An antibody Fv against an ArsR-type helix-turn-helix protein

The target was an HTH arsR-type domain-containing protein from Sphingomonas, possibly a single domain of it.

Target sequence: MELDRAVVAFAALAQATRLRTLQLLVGHDGREVRASDIAAALEVPSNTMSTHLAILNRAGLVKSVRNGREVLYSADPKAVHDLLGFAGETILPSDKRLKTRQ

The site was largely helical. It included a hydrophobic patch around Leu24, Val33, Ala41 and Leu42, a loop running from Glu43 to Pro45, and a more polar surface bearing Gln15, Thr17, Arg20, Thr48 and His52.

Starting antibody: VH: EVQLQQSGTVLARPGASVKMSCKASGYGSTKYNIHWVKQRPGQGLEWIGTISFVLGYTSYNQKFKGKAKLTAVTSASTAYMEVSSLTNEDSAVYYCTRGRRPDEPEPAYWGQGTSVTVSS VL: DVLMTQTPLSLPVSLGDQASISCRSSQSLVDFGGNTYLEWYLQKPGQSPKLLIYKVSNRDSGVPDRFSGSGSGTDFTLKISRVEAEDLGVYYCFQRGDQKTFGGGTKLEIK

A model of the two together, with the target as the first chain:
């Protein structure tokens, strides 16, 4: 992962609602979730939630699929893995590096 | 009409666990989050955590992580809270509460409370 | 954590008086979307809490218009224009951010 992309991804996660959104979507094991259901679970207004999801999508951390009038979201597991790999390889001391692969 | 029916009074010993229930009634009751609130005798209110029926999503007060565990059974419209490793500090009334509408999540409906007494 | 400080701890009044209760947060409660999720609750003796005010100034359904909420940022006030006997009890402010915090409570009681 390039530094510029990592900066955008970390900035997208530097807000509590967006971090909780990603946690929720990862906990759904890649299943697609309606934006309205995310908003209800996190108790966030729909327009505010749409803004948060757009930021996460622009950062490549979530995927969106239109299904009729609804937009469905899922976590992007490759993007999340790549970000953690970047952090582990470039920010942690080598003797304490997290395992990001088997 | 919306009602939150909580399980009855619990007398427990230190080190035990207690699991209490909150049954939500009314149309669409599983579309709402359930919040749990602690009140020690003569003390104020303290938020424990929140659970979503729809997604099973949970959010905890950091103070209660590992102390309280929230679960739900959507088909029974029932939320549960388990409080573990009980001490005297866990003696309290525990309330469940929910919002009036999905877009008005403010705790407007409150259960009657479950009293837990921990004594040696 | 967001600390919520209520003053006074006890507020003795005569029936018909105006009452004013203050709630101050340790940081701004204005969220990303520009909303402030600040609520007021009344708990009468032996009862569950009852929602009075949400989003700073909105009265919940069935709450009399003698109750009003105001404030912004870190500073919030609940006013009761003419206190009635049914208004007696403990009032709590509550913030619904990422961590949710009650104030310590204010007991409204007869002089």

Antibody residues carry H: or L: for the heavy or light chain and are numbered sequentially along each; residues without a prefix belong to the target. Every structure and outcome here was computed, so the effects on binding, however believable, remain unmeasured predictions. Each candidate was compared with the parent, the best design up to that point.

The first candidate carried L:p.Phe32Tyr, and the modelled interface deteriorated. The phenylalanine, in CDR-L1, had rested against Thr51 and His52. Tyrosine added only a hydroxyl, yet the complex could no longer be placed reliably, leaving no contacts to explain why.

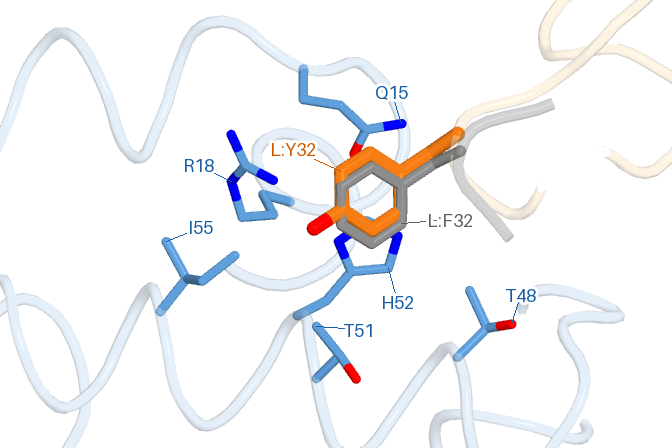
L:p.Phe32Tyr near Thr51 and His52, with the old side chain in gray, the new one in orange and target residues in blue. The close-ups each come from a single predicted structure, whose polar contacts are dashed; the text goes by what most predictions agree on, which may be fewer bonds.

With H:p.Asn33Glu, the modelled interface deteriorated sharply. In CDR-H1, the asparagine had hydrogen-bonded to Glu43 and to the backbone of Ala40 and Ala41. The candidate had no dependable pose. Glutamate is longer, cannot donate those hydrogen bonds and would bring negative charge beside Glu43, so it probably fitted poorly.

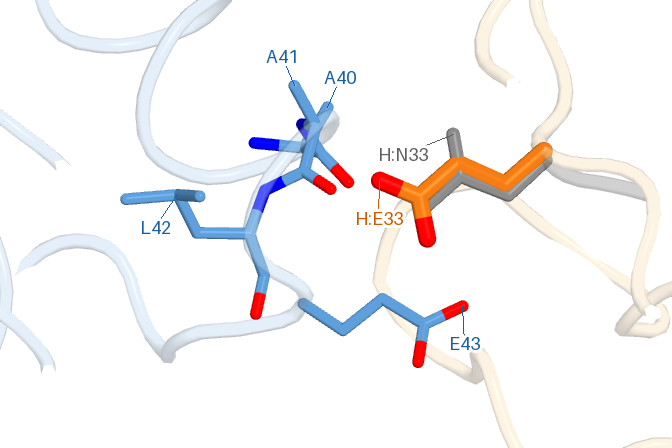
H:p.Asn33Glu laid onto the parent's pose, beside Ala40, Ala41 and Glu43.

L:p.Gly33Asp improved the modelled interface. Glycine at this CDR-L1 position had only grazed Thr48, whereas aspartate packed against it and formed a hydrogen bond. A short carboxylate is a natural partner for a threonine hydroxyl, which plausibly accounted for the gain. This candidate became the parent.

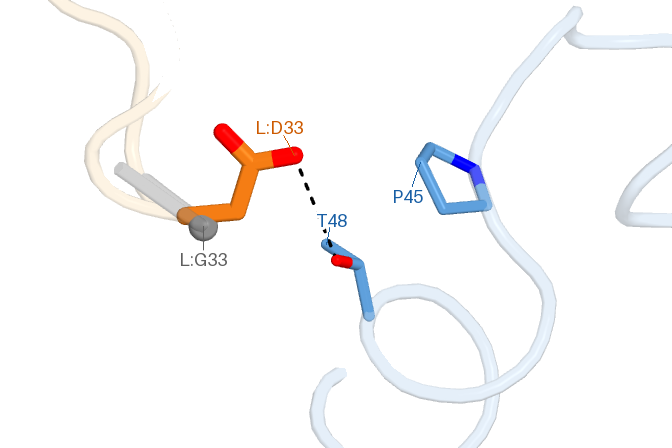
L:p.Gly33Asp with Pro45 and Thr48.

After H:p.Tyr57Leu, the modelled interface deteriorated greatly. The CDR-H2 tyrosine had lain against Leu24 and Leu42 while hydrogen-bonding to Arg20; leucine kept only the Leu42 contact. Being hydrophobic was apparently insufficient without the ring's reach and breadth.

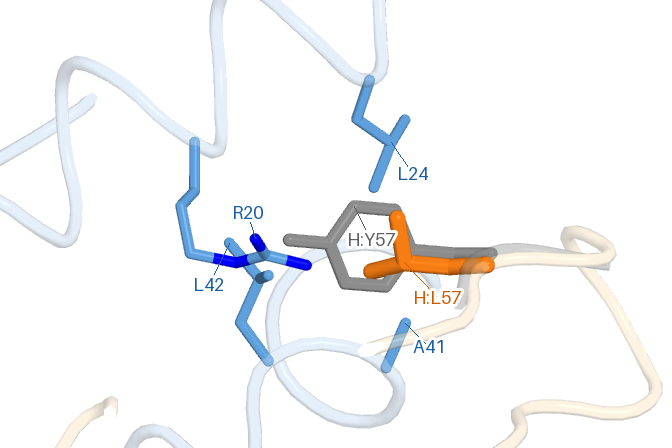
H:p.Tyr57Leu among Arg20, Leu24, Ala41 and Leu42.

The pair H:p.Pro107Gly + L:p.Phe32Asp brought an improvement in the modelled interface. Neither residue at H:107, in CDR-H3, touched the target consistently. L:Asp32 packed against Gln15 in place of the ring's contacts with Thr51 and His52. Meanwhile, the hydrogen bonds from H:Tyr57 to Arg20 and from L:Asp33 to Thr48 disappeared, so the contacts gave no clear reason for the gain. A more flexible CDR-H3 or a more polar CDR-L1 might have helped, but neither was tested alone. Both replacements passed into the new parent.

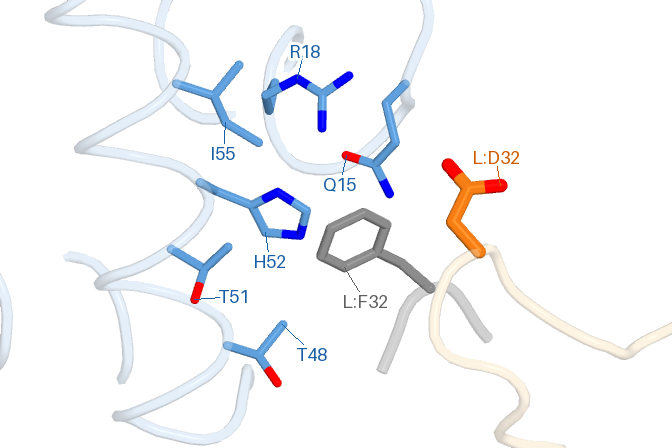
L:p.Phe32Asp with Gln15, Thr51 and His52.

L:p.Asp98Glu left the modelled interface essentially unchanged, and the parent was kept. Its CDR-L3 aspartate packed against Arg20 and formed a salt bridge with it, while the longer glutamate only brushed that arginine. The bridge therefore seemed to contribute little.

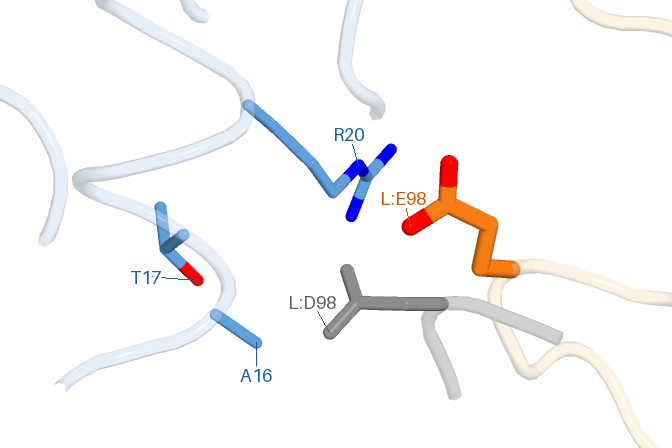
L:p.Asp98Glu near Ala16, Thr17 and Arg20.

For L:p.Asp31Tyr + L:p.Asp98Glu, the modelled interface again held level. L:Asp31, in CDR-L1, had made no lasting contact, and the tyrosine reached Thr17, Val44, Pro45 and Thr48 only lightly. This time L:Glu98 preserved both the packing and the salt bridge with Arg20, while L:Asp32 traded packing on Gln15 for a hydrogen bond to it. Neither replacement was retained.

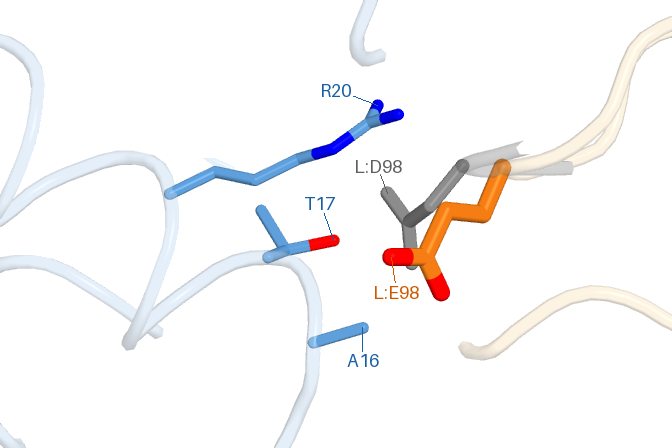
L:p.Asp98Glu, from the two-replacement candidate, with Ala16, Thr17 and Arg20.

The modelled interface of H:p.Asn33Trp + H:p.Tyr57Met deteriorated severely. No trustworthy pose remained to preserve the asparagine's hydrogen bonds or the tyrosine's packing on Leu24, Ala41 and Leu42. A bulky indole may have crowded the target backbone, and flexible methionine may have been a poor substitute for a flat ring; the two effects could not be separated.

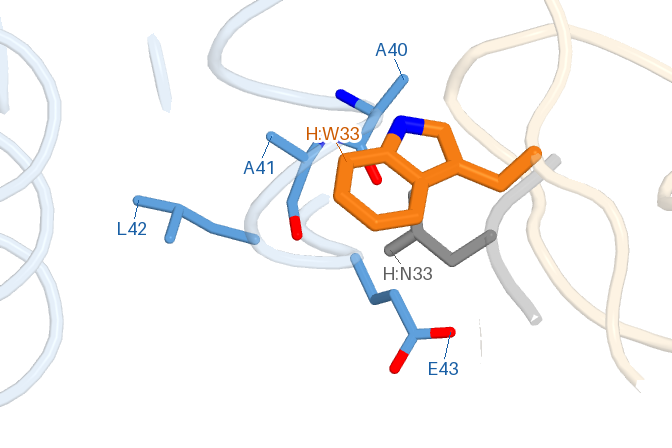
H:p.Asn33Trp beside Ala40, Ala41 and Glu43.

H:p.Asn33Asp + H:p.Ser59Thr + L:p.Asp98Gly also caused a large deterioration in the modelled interface, and the pose became uncertain. H:Ser59, in CDR-H2, had lacked a steady contact, and glycine at L:98 could not bridge to Arg20. The likeliest culprit was H:Asp33, which matched asparagine in size but swapped a hydrogen-bond donor for a charge that Glu43 would repel. It was not tested alone, however.

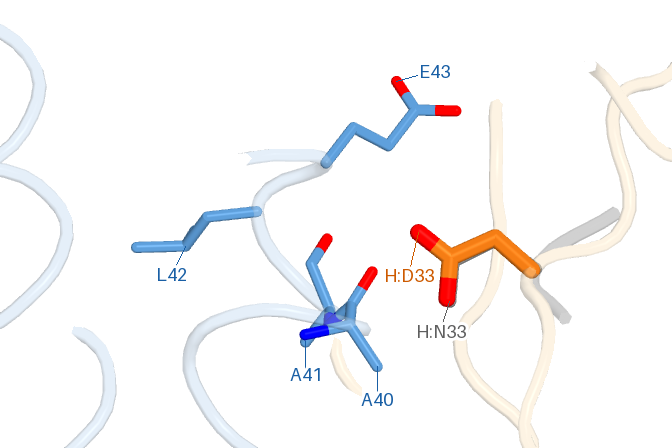
H:p.Asn33Asp beside Ala40, Ala41 and Glu43.

Next came H:p.Tyr57Gln + H:p.Arg101Val + H:p.Gly107Leu, for which the modelled interface deteriorated steeply. The antibody had no convincing placement. In CDR-H3, H:Arg101 had merely skimmed Ser36 and Ala40, and H:Gly107 had made no stable contact. Putting a polar amide in place of the ring on the hydrophobic patch was a plausible cause, although the other replacements could have reshaped their loop.

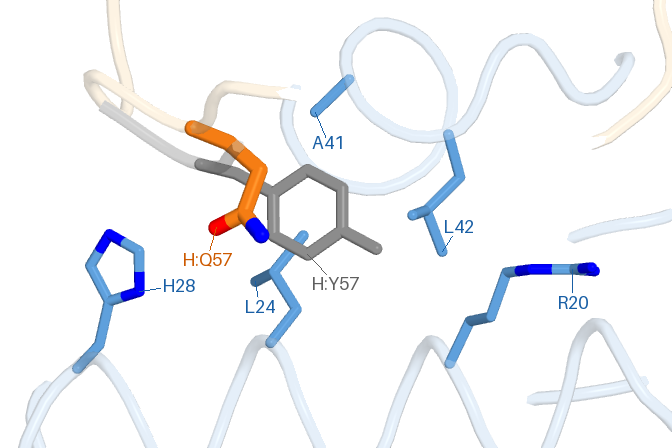
H:p.Tyr57Gln with Arg20, Leu24, Ala41 and Leu42.

With H:p.Leu55Lys + H:p.Gly99Lys, the modelled interface deteriorated markedly. The CDR-H2 leucine had nestled among Leu24, His28, Val33 and Asp37, its backbone hydrogen-bonding to His28. Lysine retained only packing on His28, suggesting that a long, charged chain filled this spot poorly. H:Lys99, like the glycine before it, scarcely met Glu43 and gained no salt bridge to compensate.

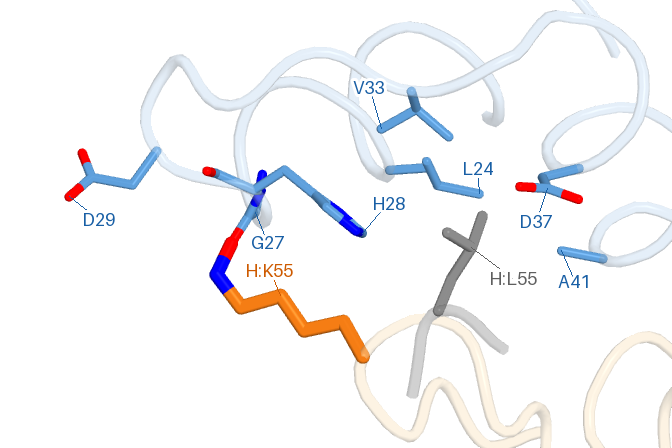
H:p.Leu55Lys among Leu24, His28, Val33 and Asp37.

A large deterioration of the modelled interface followed H:p.Asn33Lys + H:p.Ser59Gly + H:p.Arg100Asn. H:Lys33 formed a salt bridge with Glu43 and kept the hydrogen bond to the Ala41 backbone, but lost the one to Ala40. H:59 still made no steady contact, and H:100 gave up a faint touch on Glu43. Elsewhere, H:Ser52 left Ala41 and L:Asp32 picked up Ala16. Complementary charge evidently did not rescue this combination, perhaps because asparagine's compact geometry mattered more.

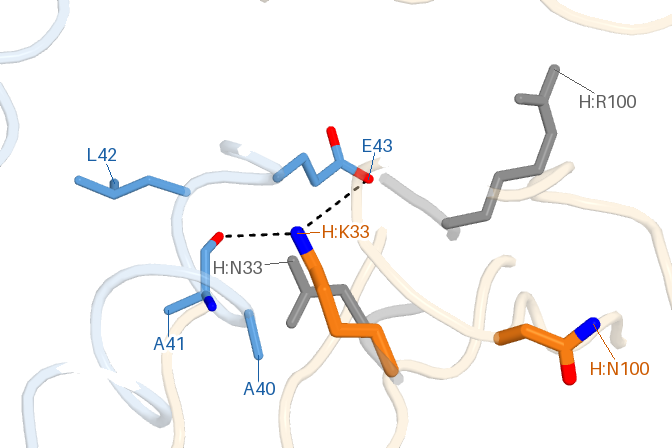
H:p.Asn33Lys + H:p.Arg100Asn with Ala40, Ala41 and Glu43.

L:p.Asp98Gln made no appreciable difference to the modelled interface and was not kept. The neutral amide lost the salt bridge and made only glancing contact with Arg20, while H:Asp103 gained packing on Ala39 and L:Asp32 on Ala16. Negative charge at L:98 thus appeared dispensable.

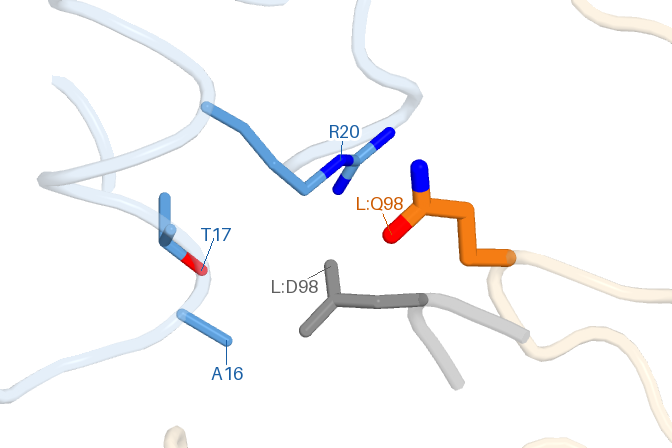
L:p.Asp98Gln near Ala16, Thr17 and Arg20.

In the candidate with H:p.Leu55Phe + H:p.Arg101Met + L:p.Phe32Asp's position changed again by L:p.Asp32Asn, the modelled interface deteriorated heavily. The parent had offered close packing at H:55, slight contact at H:101 and packing on Gln15 at L:32; the candidate yielded no reliable pose. Phenylalanine might have been too bulky for the leucine's niche, but the blame could not be assigned to one replacement.

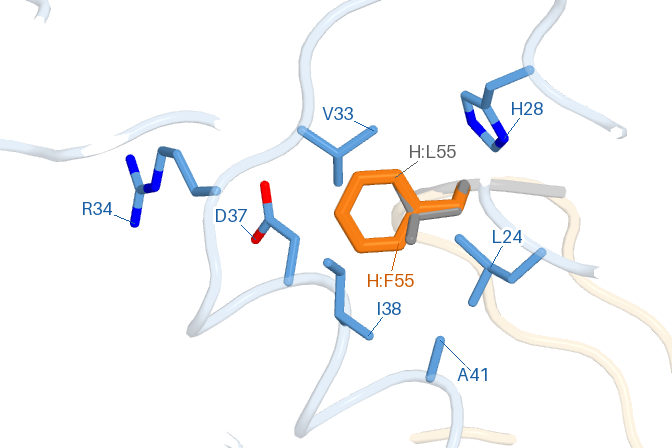
H:p.Leu55Phe laid onto the parent's pose, among Leu24, His28, Val33 and Asp37.

With L:p.Asp31Tyr + L:p.Gly97Leu + L:p.Gln99Leu, the modelled interface improved. Where aspartate had made no steady contact, L:Tyr31 hydrogen-bonded to Thr17 and His52 and packed on Val44 and Thr48, using both its hydroxyl and its ring. L:Asp32 also gained packing on His52. The old CDR-L3 residues had not engaged the target, and their successors hardly did: L:Leu97 made no lasting contact and L:Leu99 just grazed Arg20. Because the same tyrosine had brought no gain alongside L:Glu98, the leucines may have helped seat it, though that was not isolated. All three entered the parent.

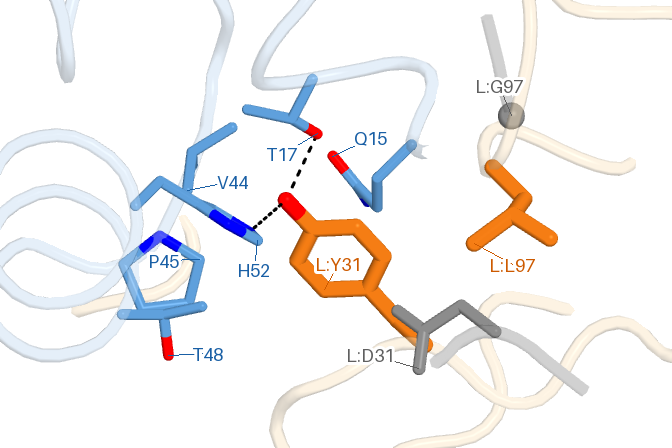
L:p.Asp31Tyr + L:p.Gly97Leu with Thr17, Val44, Thr48 and His52.

On this parent, L:p.Asp98Glu left the modelled interface about where it was. Glutamate maintained the salt bridge with Arg20 and added packing on Ala16 and a hydrogen bond to Thr17. The extra contacts brought no evident benefit, and aspartate stayed.

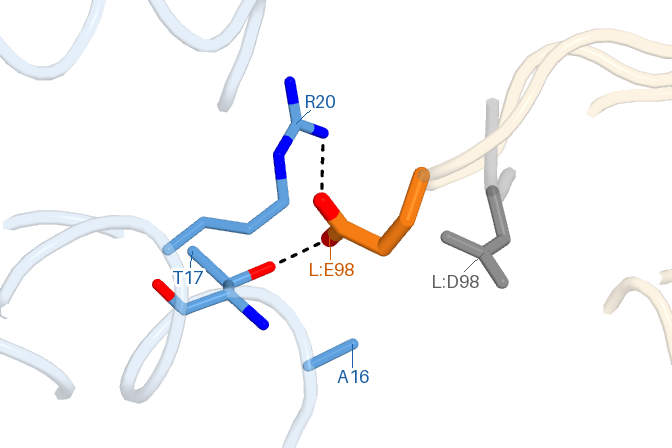
L:p.Asp98Glu on the updated parent, with Ala16, Thr17 and Arg20.

The best design overall was therefore that parent, carrying H:p.Pro107Gly + L:p.Asp31Tyr + L:p.Phe32Asp + L:p.Gly33Asp + L:p.Gly97Leu + L:p.Gln99Leu. Its modelled interface was greatly improved over the start and was predicted with confidence.

Final antibody: VH: EVQLQQSGTVLARPGASVKMSCKASGYGSTKYNIHWVKQRPGQGLEWIGTISFVLGYTSYNQKFKGKAKLTAVTSASTAYMEVSSLTNEDSAVYYCTRGRRPDEPEGAYWGQGTSVTVSS VL: DVLMTQTPLSLPVSLGDQASISCRSSQSLVYDDGNTYLEWYLQKPGQSPKLLIYKVSNRDSGVPDRFSGSGSGTDFTLKISRVEAEDLGVYYCFQRLDLKTFGGGTKLEIK

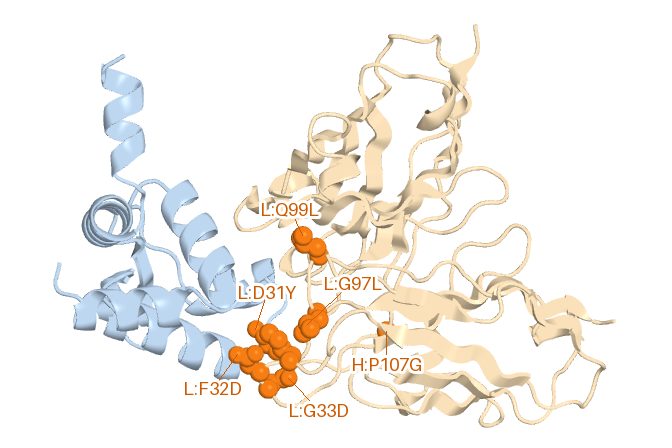
The whole final complex, with the target in pale blue, the antibody in pale orange and side chains that differ from the start as orange spheres.

The predictions favored preserving the heavy-chain core. That meant a small, neutral amide at H:33 to meet Glu43 and the backbone of Ala40 and Ala41, a branched hydrophobic side chain at H:55, and an aromatic ring at H:57 spanning Leu24, Ala41 and Leu42. H:His35 and L:Arg96 also held Glu43, and H:Pro102 and H:Asp103 covered the stretch from Glu43 to Ser46, although none of these was varied.

The predicted gains came mostly with light-chain replacements: tyrosine at L:31 between Thr17 and His52, accompanied by leucines at L:97 and L:99; aspartate at L:32, accompanied by H:Gly107; and aspartate at L:33, whose initial hydrogen bond did not persist. L:98 tolerated aspartate, glutamate or glutamine. The models argued against tyrosine at L:32, charge or bulk at H:33, lysine or phenylalanine at H:55, and removing the ring at H:57, with the caution that several of these were seen only in combinations.